Interviewer: The target is an AraC effector-binding domain-containing protein from Desulfovibrio.

Target sequence: MSEFNVTIVEYPAKRLTGIKARSNMAKAQEDCPALWQRFYPNYEKVMPTAAYGVTVMINAEDFDYWAAVEDKDGRLPADLEHVDIPAGKYAVCNVPSLAKIGEAYMFVFQNWLASQQAYAYNEQSPCFELYPPHWSPEKPFEIYVAIKG

Starting minibinder: MTRREAKRDIEEIERDAEEVARRIRESGNPSPELRALKRNLYIWIRIFKSMYRGEIPEFPLKED

Computed backbone of the complex, before any changes:
Amino acid sequence: MSEFNVTIVEYPAKRLTGIKARSNMAKAQEDCPALWQRFYPNYEKVMPTAAYGVTVMINAEDFDYWAAVEDKDGRLPADLEHVDIPAGKYAVCNVPSLAKIGEAYMFVFQNWLASQQAYAYNEQSPCFELYPPHWSPEKPFEIYVAIKG
Amino acid sequence: MTRREAKRDIEEIERDAEEVARRIRESGNPSPELRALKRNLYIWIRIFKSMYRGEIPEFPLKED
Repeated sequence: MSEFNVTIVEYPAKRLTGIKARSNMAKAQEDCPALWQRFYPNYEKVMPTAAYGVTVMINAEDFDYWAAVEDKDGRLPADLEHVDIPAGKYAVCNVPSLAKIGEAYMFVFQNWLASQQAYAYNEQSPCFELYPPHWSPEKPFEIYVAIKG
Repeated sequence: MTRREAKRDIEEIERDAEEVARRIRESGNPSPELRALKRNLYIWIRIFKSMYRGEIPEFPLKED
């Protein structure tokens, strides 16, 4: 029995505030590691709150990875950037702990998407991780994969 | 997550990412799904390696 469970949700549009790292498949190794470290001083101002890791495609090779939060009360510096999660359908996979995130991505993209014909991956919308408030690496979180159908 | 667990996770995700990369090379015109999968695995290889080196103090590895 799979340890991963996928549900389909209709997710509302959200504006997130954060920072990004631009990278590509050839250069991805250099850009992502410091992102969460760089973002943490801003996250600290609004915590406890959910945190988002958002992957936005620029083209077939280039992408942005974002560390972001929903800054409902406008507490973060005005010069931070914004990323929008479009309203729409998402396949949501519960991940038991951070250690399982690679397996979860493998499950959704290889196993779950192949196991049904009702929905396809929506490459025009972002994928993201949603870390609940008070989260730590041994606790569960979710990944969201945009779908269409 | 311990440092030992993170090291094992890096090795596992690298093996999976290499297999996905091989399928992309052999495809000639890989699907959006396969490209997205490789991208997410590569992102997380980078993040886990950074955690192993202690570069993300907000998500520290537990002592072994």

Designer: All structures and shifts in binding here are computed predictions, unconfirmed by measurement.

Interviewer: The first round is Trp44→His, in the binder's second helix. The tryptophan touches target Leu98, Ile101 and Tyr131 and hydrogen-bonds to Glu129.

Designer: Predicted affinity falls. Histidine keeps Ile101 and the hydrogen bond and adds target Tyr105, but loses Leu98 and Tyr131. The smaller ring may fill this site less well.

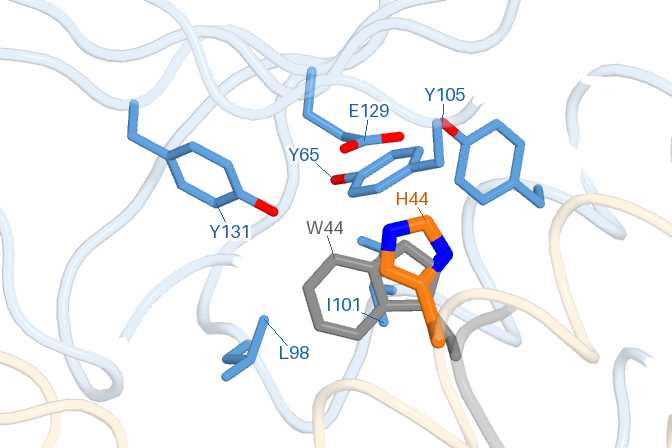
Trp44→His near target Ile101 and Glu129, with the old side chain gray, the new one orange and target residues blue. Only one of the repeated predictions is pictured each time, with dashes for its possible hydrogen bonds; the text goes by what most predictions agree on, which may be fewer bonds.

Interviewer: What about Ser50→Val? This second-helix serine hydrogen-bonds to the backbone of target Pro33.

Designer: It is predicted to be harmless, but no better, so the start remains the baseline. Valine finds no steady partner, though new contacts from the binder's tail may compensate.

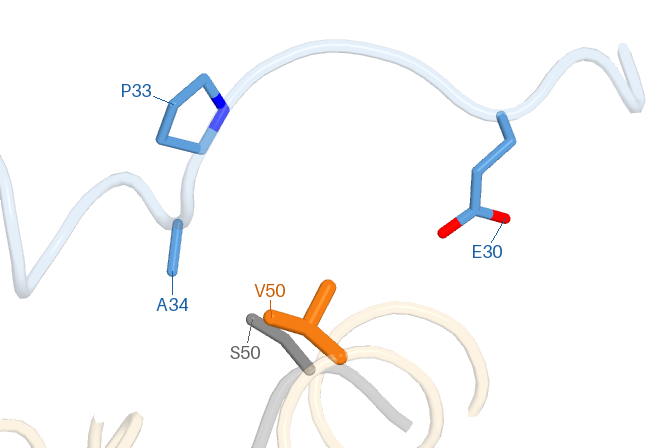
Ser50→Val beside target Pro33.

Interviewer: In the same helix, Arg46→Gly removes hydrogen bonds to the backbone of target Ala28 and Gln29.

Designer: Predicted affinity rises, and this becomes the baseline. Glycine itself makes little contact, but binder Ile43, Ile45 and Ile47 now reach target Cys32, Gln29 and Pro33, respectively. Losing the long side chain probably lets the helix settle closer.

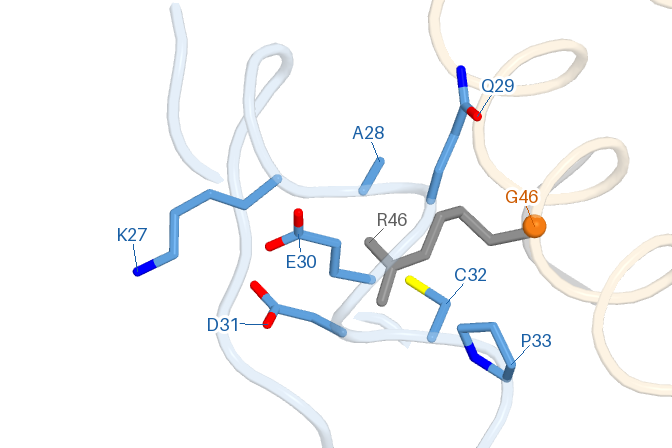
Arg46→Gly beside target Ala28, Gln29 and Pro33.

Interviewer: And Asn40→Trp, where the second helix meets target Tyr105?

Designer: That is predicted to destabilize the complex greatly. Tryptophan adds target Thr55, but binder Ile43 loses target Cys32 and Tyr65, suggesting that the bulky ring disturbs neighboring packing.

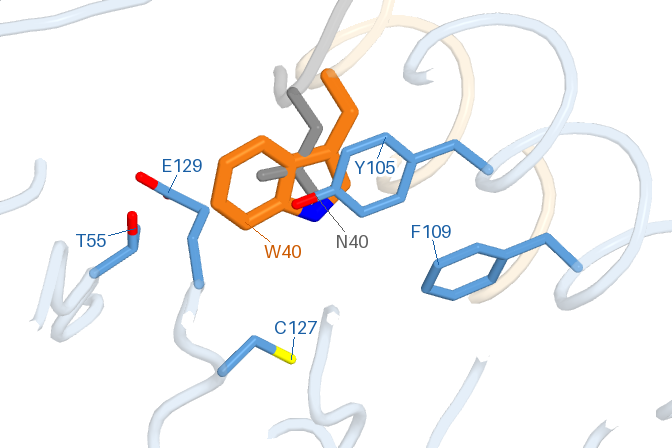
Asn40→Trp near target Thr55 and Tyr105.

Interviewer: Asp16→Val changes a first-helix residue lying against target Met106.

Designer: The substitution is predicted to be harmful. Valine still touches that methionine, while binder Leu41 no longer does. That loss may matter, but the contacts offer no firm explanation.

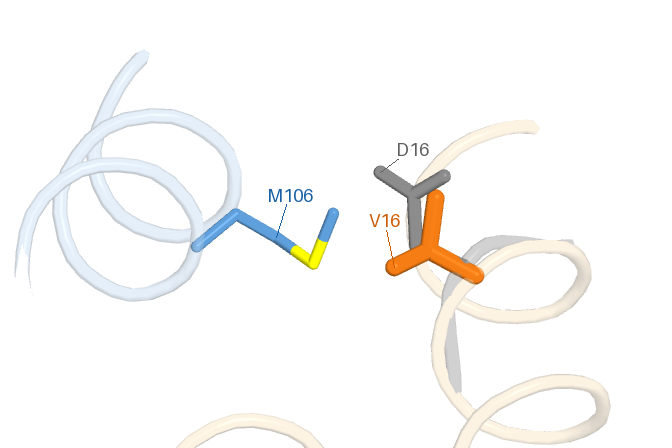
Asp16→Val beside target Met106.

Interviewer: How does Pro57→His fare? This tail proline rests against target Gln37.

Designer: Predicted affinity is about level, so the baseline stays. Histidine has no lasting contact and its neighbors swap partners, which suggests an adaptable tail.

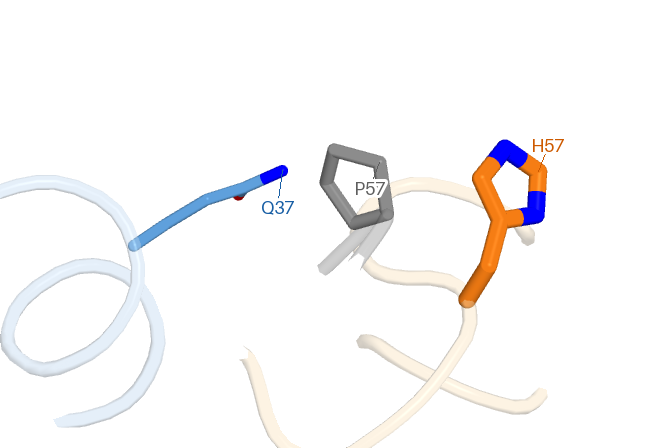
Pro57→His near target Gln37.

Interviewer: This round pairs Leu37→Tyr with Leu41→Gly in the second helix. Leu37 sits among target Tyr105, Met106, Phe109 and Gln110, and Leu41 meets target Gly102 and Met106.

Designer: Predicted affinity falls sharply, and neither new residue can be placed reliably. Crowding by tyrosine or lost packing at glycine could each contribute.

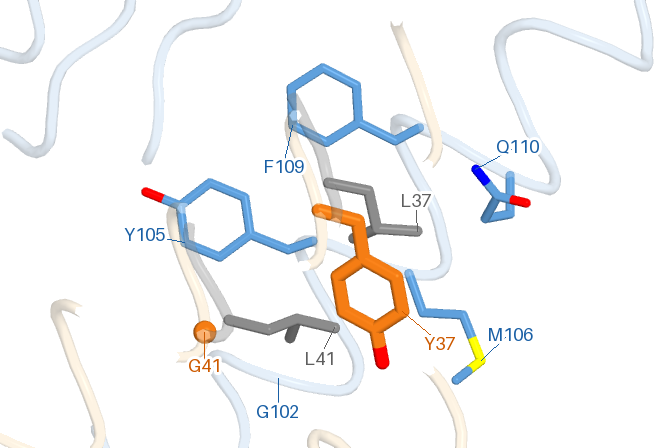
Leu37→Tyr and Leu41→Gly near target Gly102, Met106 and Phe109.

Interviewer: What about Leu37→Phe, at that same patch, with Tyr42→Arg? The tyrosine, further along the helix, only grazes target Met25, Ala28 and Gln29.

Designer: Together they are predicted to be very harmful. Phenylalanine keeps leucine's partners and arginine meets target Met25, but binder Asp16 and Leu41 lose target Met106. This round alone cannot divide the blame.

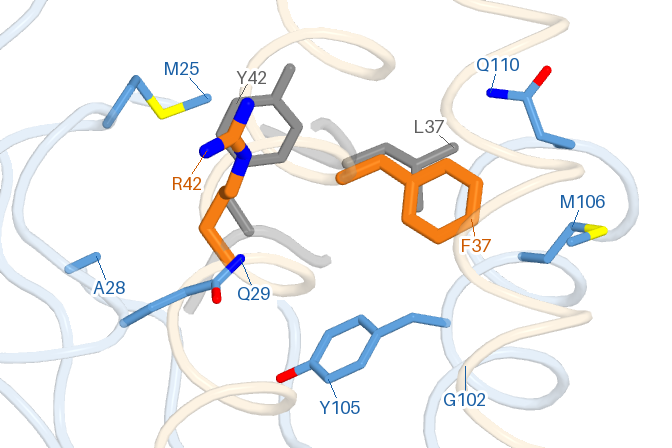
Leu37→Phe and Tyr42→Arg near target Met25, Tyr105 and Met106.

Interviewer: In the tail, Phe59→Ile replaces a ring touching target Trp135 and Pro137.

Designer: It is predicted to be harmless, and the baseline stands. Isoleucine keeps only Pro137, so the aromatic contact seems dispensable.

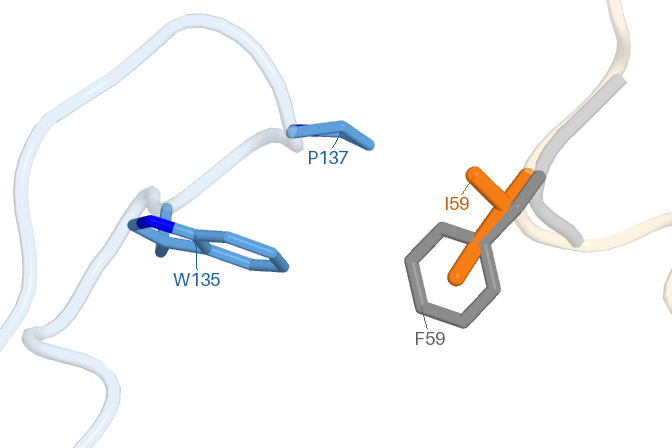
Phe59→Ile beside target Trp135 and Pro137.

Interviewer: What happens with Leu37→Lys, where leucine contacts target Tyr105, Met106, Phe109 and Gln110?

Designer: Predicted affinity falls steeply, and the lysine's placement is uncertain. Burying a charge in this largely hydrophobic patch is probably costly.

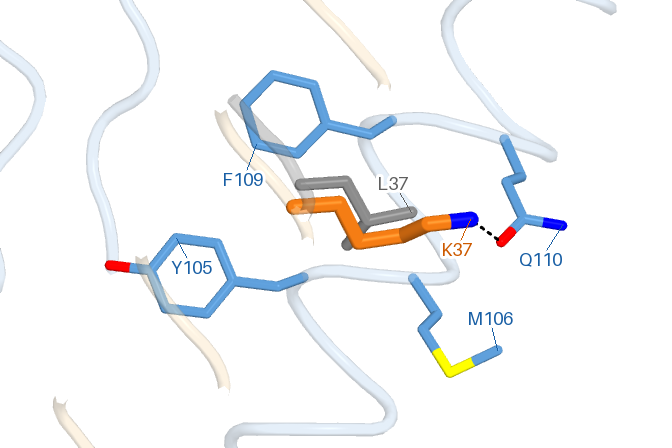
Leu37→Lys near target Tyr105, Met106 and Phe109.

Interviewer: And Leu37→Phe alone, among those same neighbors?

Designer: It is predicted to destabilize the complex severely, even without Tyr42→Arg. The ring keeps leucine's partners, but binder Leu41 again loses target Met106. Shape apparently matters here as well as hydrophobicity.

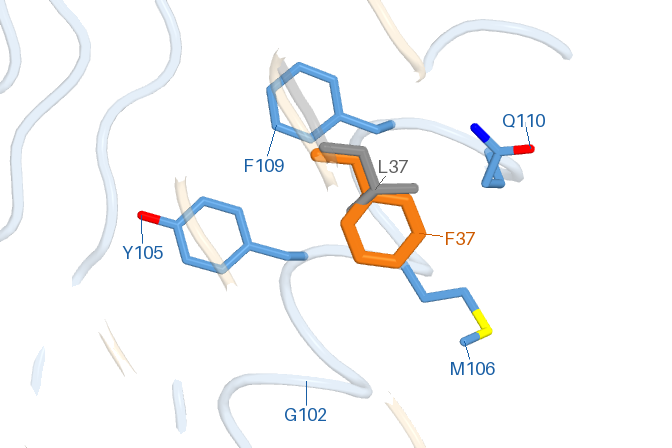
Leu37→Phe near target Tyr105, Met106 and Phe109.

Interviewer: Now Lys38→Leu comes with Trp44→His, both in the second helix. Lysine touches target Met25, and tryptophan meets target Leu98, Ile101 and Glu129.

Designer: The pair is predicted to be helpful, and both join the baseline. Leucine keeps Met25, plausibly a better match for that nonpolar side chain. Histidine retains the Glu129 hydrogen bond, and binder Asn40 gains one to target Tyr105. Histidine alone is unfavorable in the starting design, but that design lacks Gly46, so neither substitution can take sole credit.

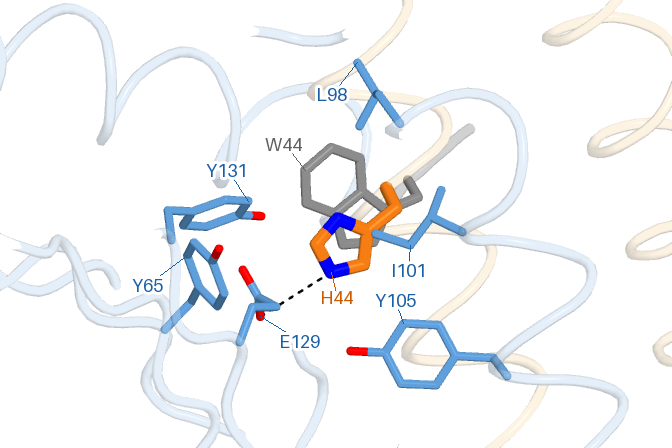
Trp44→His near target Ile101, Tyr105 and Glu129.

Interviewer: Leu61→Phe alters a tail residue that just brushes target Pro137.

Designer: Predicted affinity hardly moves, so leucine stays. Phenylalanine reaches target Tyr43, Ala51, Tyr131 and Trp135, and the contacts don't explain why that brings no gain.

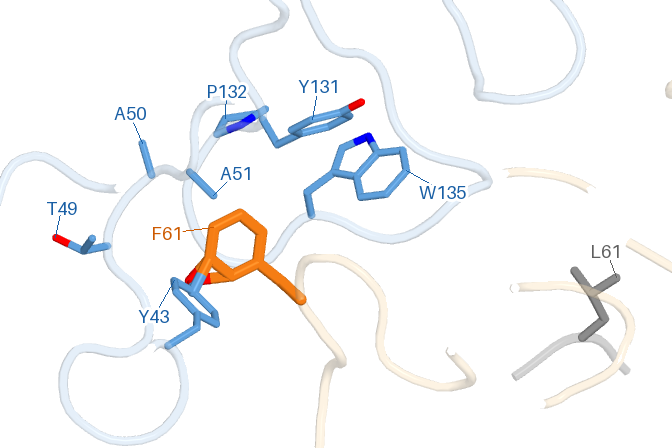
Leu61→Phe near target Tyr43, Tyr131 and Trp135, with the old binder laid onto the new pose.

Interviewer: What of Leu37→Pro, at the patch of target Tyr105, Met106, Phe109 and Gln110?

Designer: A large fall in affinity is predicted. Proline loses Met106 and Gln110, and, lacking a backbone amide hydrogen, it may also distort the helix.

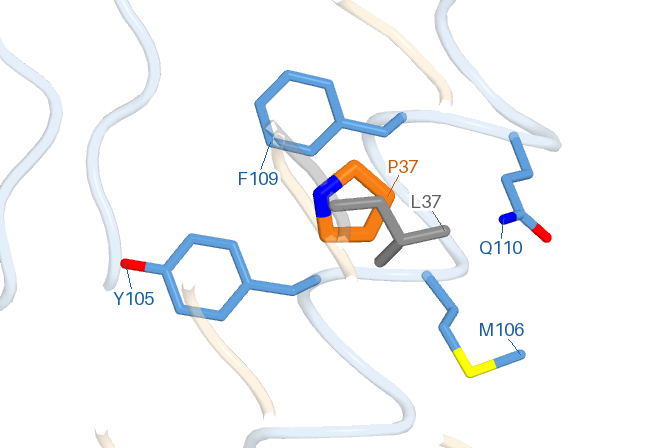
Leu37→Pro near target Tyr105, Met106, Phe109 and Gln110.

Interviewer: This round combines Glu33→Phe and Asn40→Thr in the second helix. The glutamate touches target Tyr121, and the asparagine hydrogen-bonds to target Tyr105.

Designer: They are predicted to destabilize the complex greatly. Phenylalanine moves to target Met106, Phe109 and Gln110, while threonine touches Tyr105 without the hydrogen bond. Either change could be responsible.

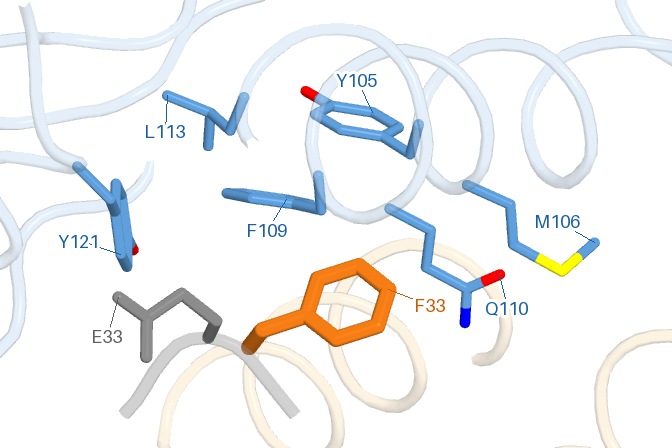
Glu33→Phe near target Met106, Phe109 and Tyr121.

Interviewer: And Pro32→Gln, early in that helix, against target Tyr121 and Glu123?

Designer: It is predicted to be harmless, leaving the baseline as it is. Glutamine keeps both partners, so the proline ring seems unnecessary.

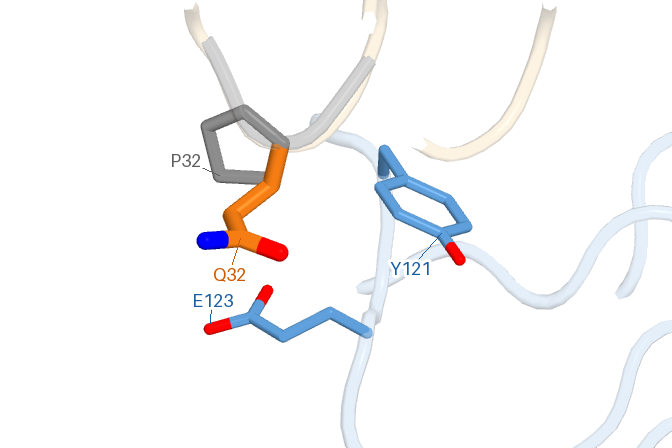
Pro32→Gln beside target Tyr121 and Glu123.

Interviewer: Asp9→Lys reverses a charge in the first helix, where aspartate touches target Ala99.

Designer: This is predicted to stabilize the complex, and it enters the baseline. Lysine keeps Ala99 and forms a salt bridge with target Glu103. Binder Glu12 also lies near that glutamate, so a positive charge probably eases an otherwise repulsive spot.

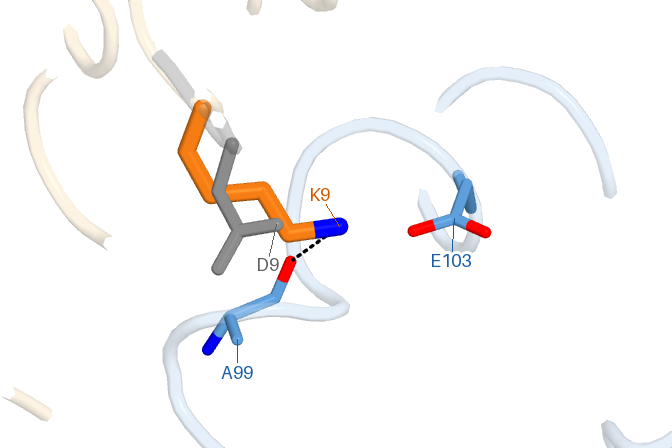
Asp9→Lys beside target Ala99 and Glu103.

Interviewer: How about Glu33→Pro, where the glutamate lies against target Tyr121?

Designer: Predicted affinity is essentially unchanged, so glutamate stays. Proline keeps Tyr121 and adds target Leu113. A helix's first turn often accommodates proline, which may explain the contrast with binder position 37.

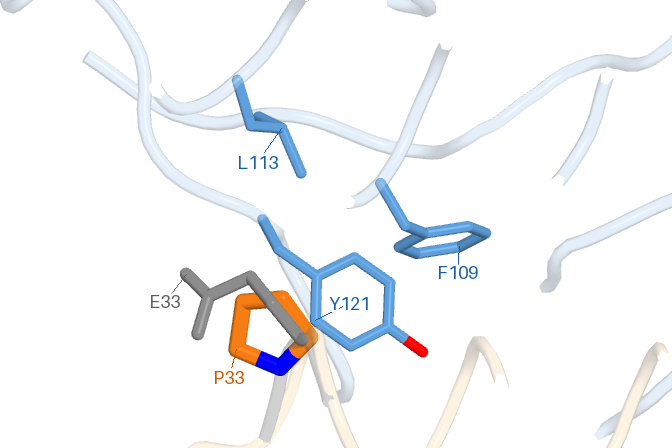
Glu33→Pro near target Leu113 and Tyr121.

Interviewer: His44→Ala trims a residue that touches target Ile101 and hydrogen-bonds to Glu129.

Designer: That is predicted to be harmful. Alanine keeps Ile101 but cannot make the hydrogen bond that both histidine and tryptophan supply, a likely reason for the loss.

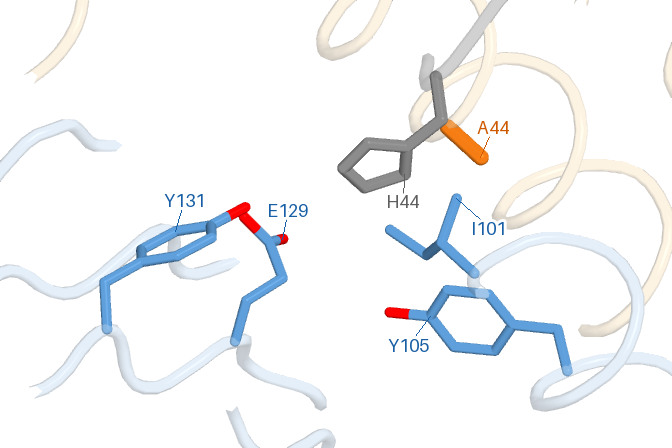
His44→Ala near target Ile101 and Glu129.

Interviewer: Which design comes out best overall?

Designer: The one carrying Asp9→Lys, Lys38→Leu, Trp44→His and Arg46→Gly. Its predicted affinity is far above the start's, and its interface is modelled with confidence.

Its sequence is: MTRREAKRKIEEIERDAEEVARRIRESGNPSPELRALLRNLYIHIGIFKSMYRGEIPEFPLKED

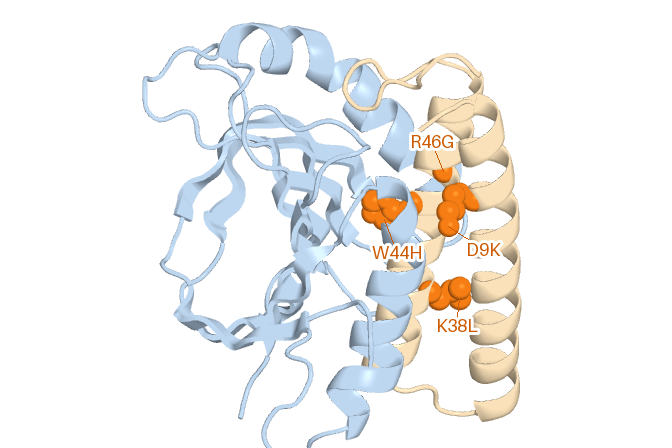
The whole final complex, with the target pale blue, the binder pale orange and side chains that differ from the start as orange spheres.

Interviewer: So what does this target want from a binder?

Designer: The predictions favor a closely fitting second helix. Binder position 37 prefers leucine against target Tyr105, Met106 and Phe109. Position 44 favors a ring that can hydrogen-bond to target Glu129, and position 46 does better with glycine than arginine. Leucine at 38, facing target Met25, is favored together with histidine at 44. Asparagine is the best-supported choice at 40, beside target Tyr105.

On the binder's first helix, the predictions favor a positive charge at 9, near target Glu103, and aspartate over valine at 16. They argue against an aromatic ring, lysine or proline at 37, tryptophan's bulk at 40 and alanine at 44. Binder positions 32, 33 and 50 and the tail tolerate the single substitutions tried, but added contacts there bring no predicted gain.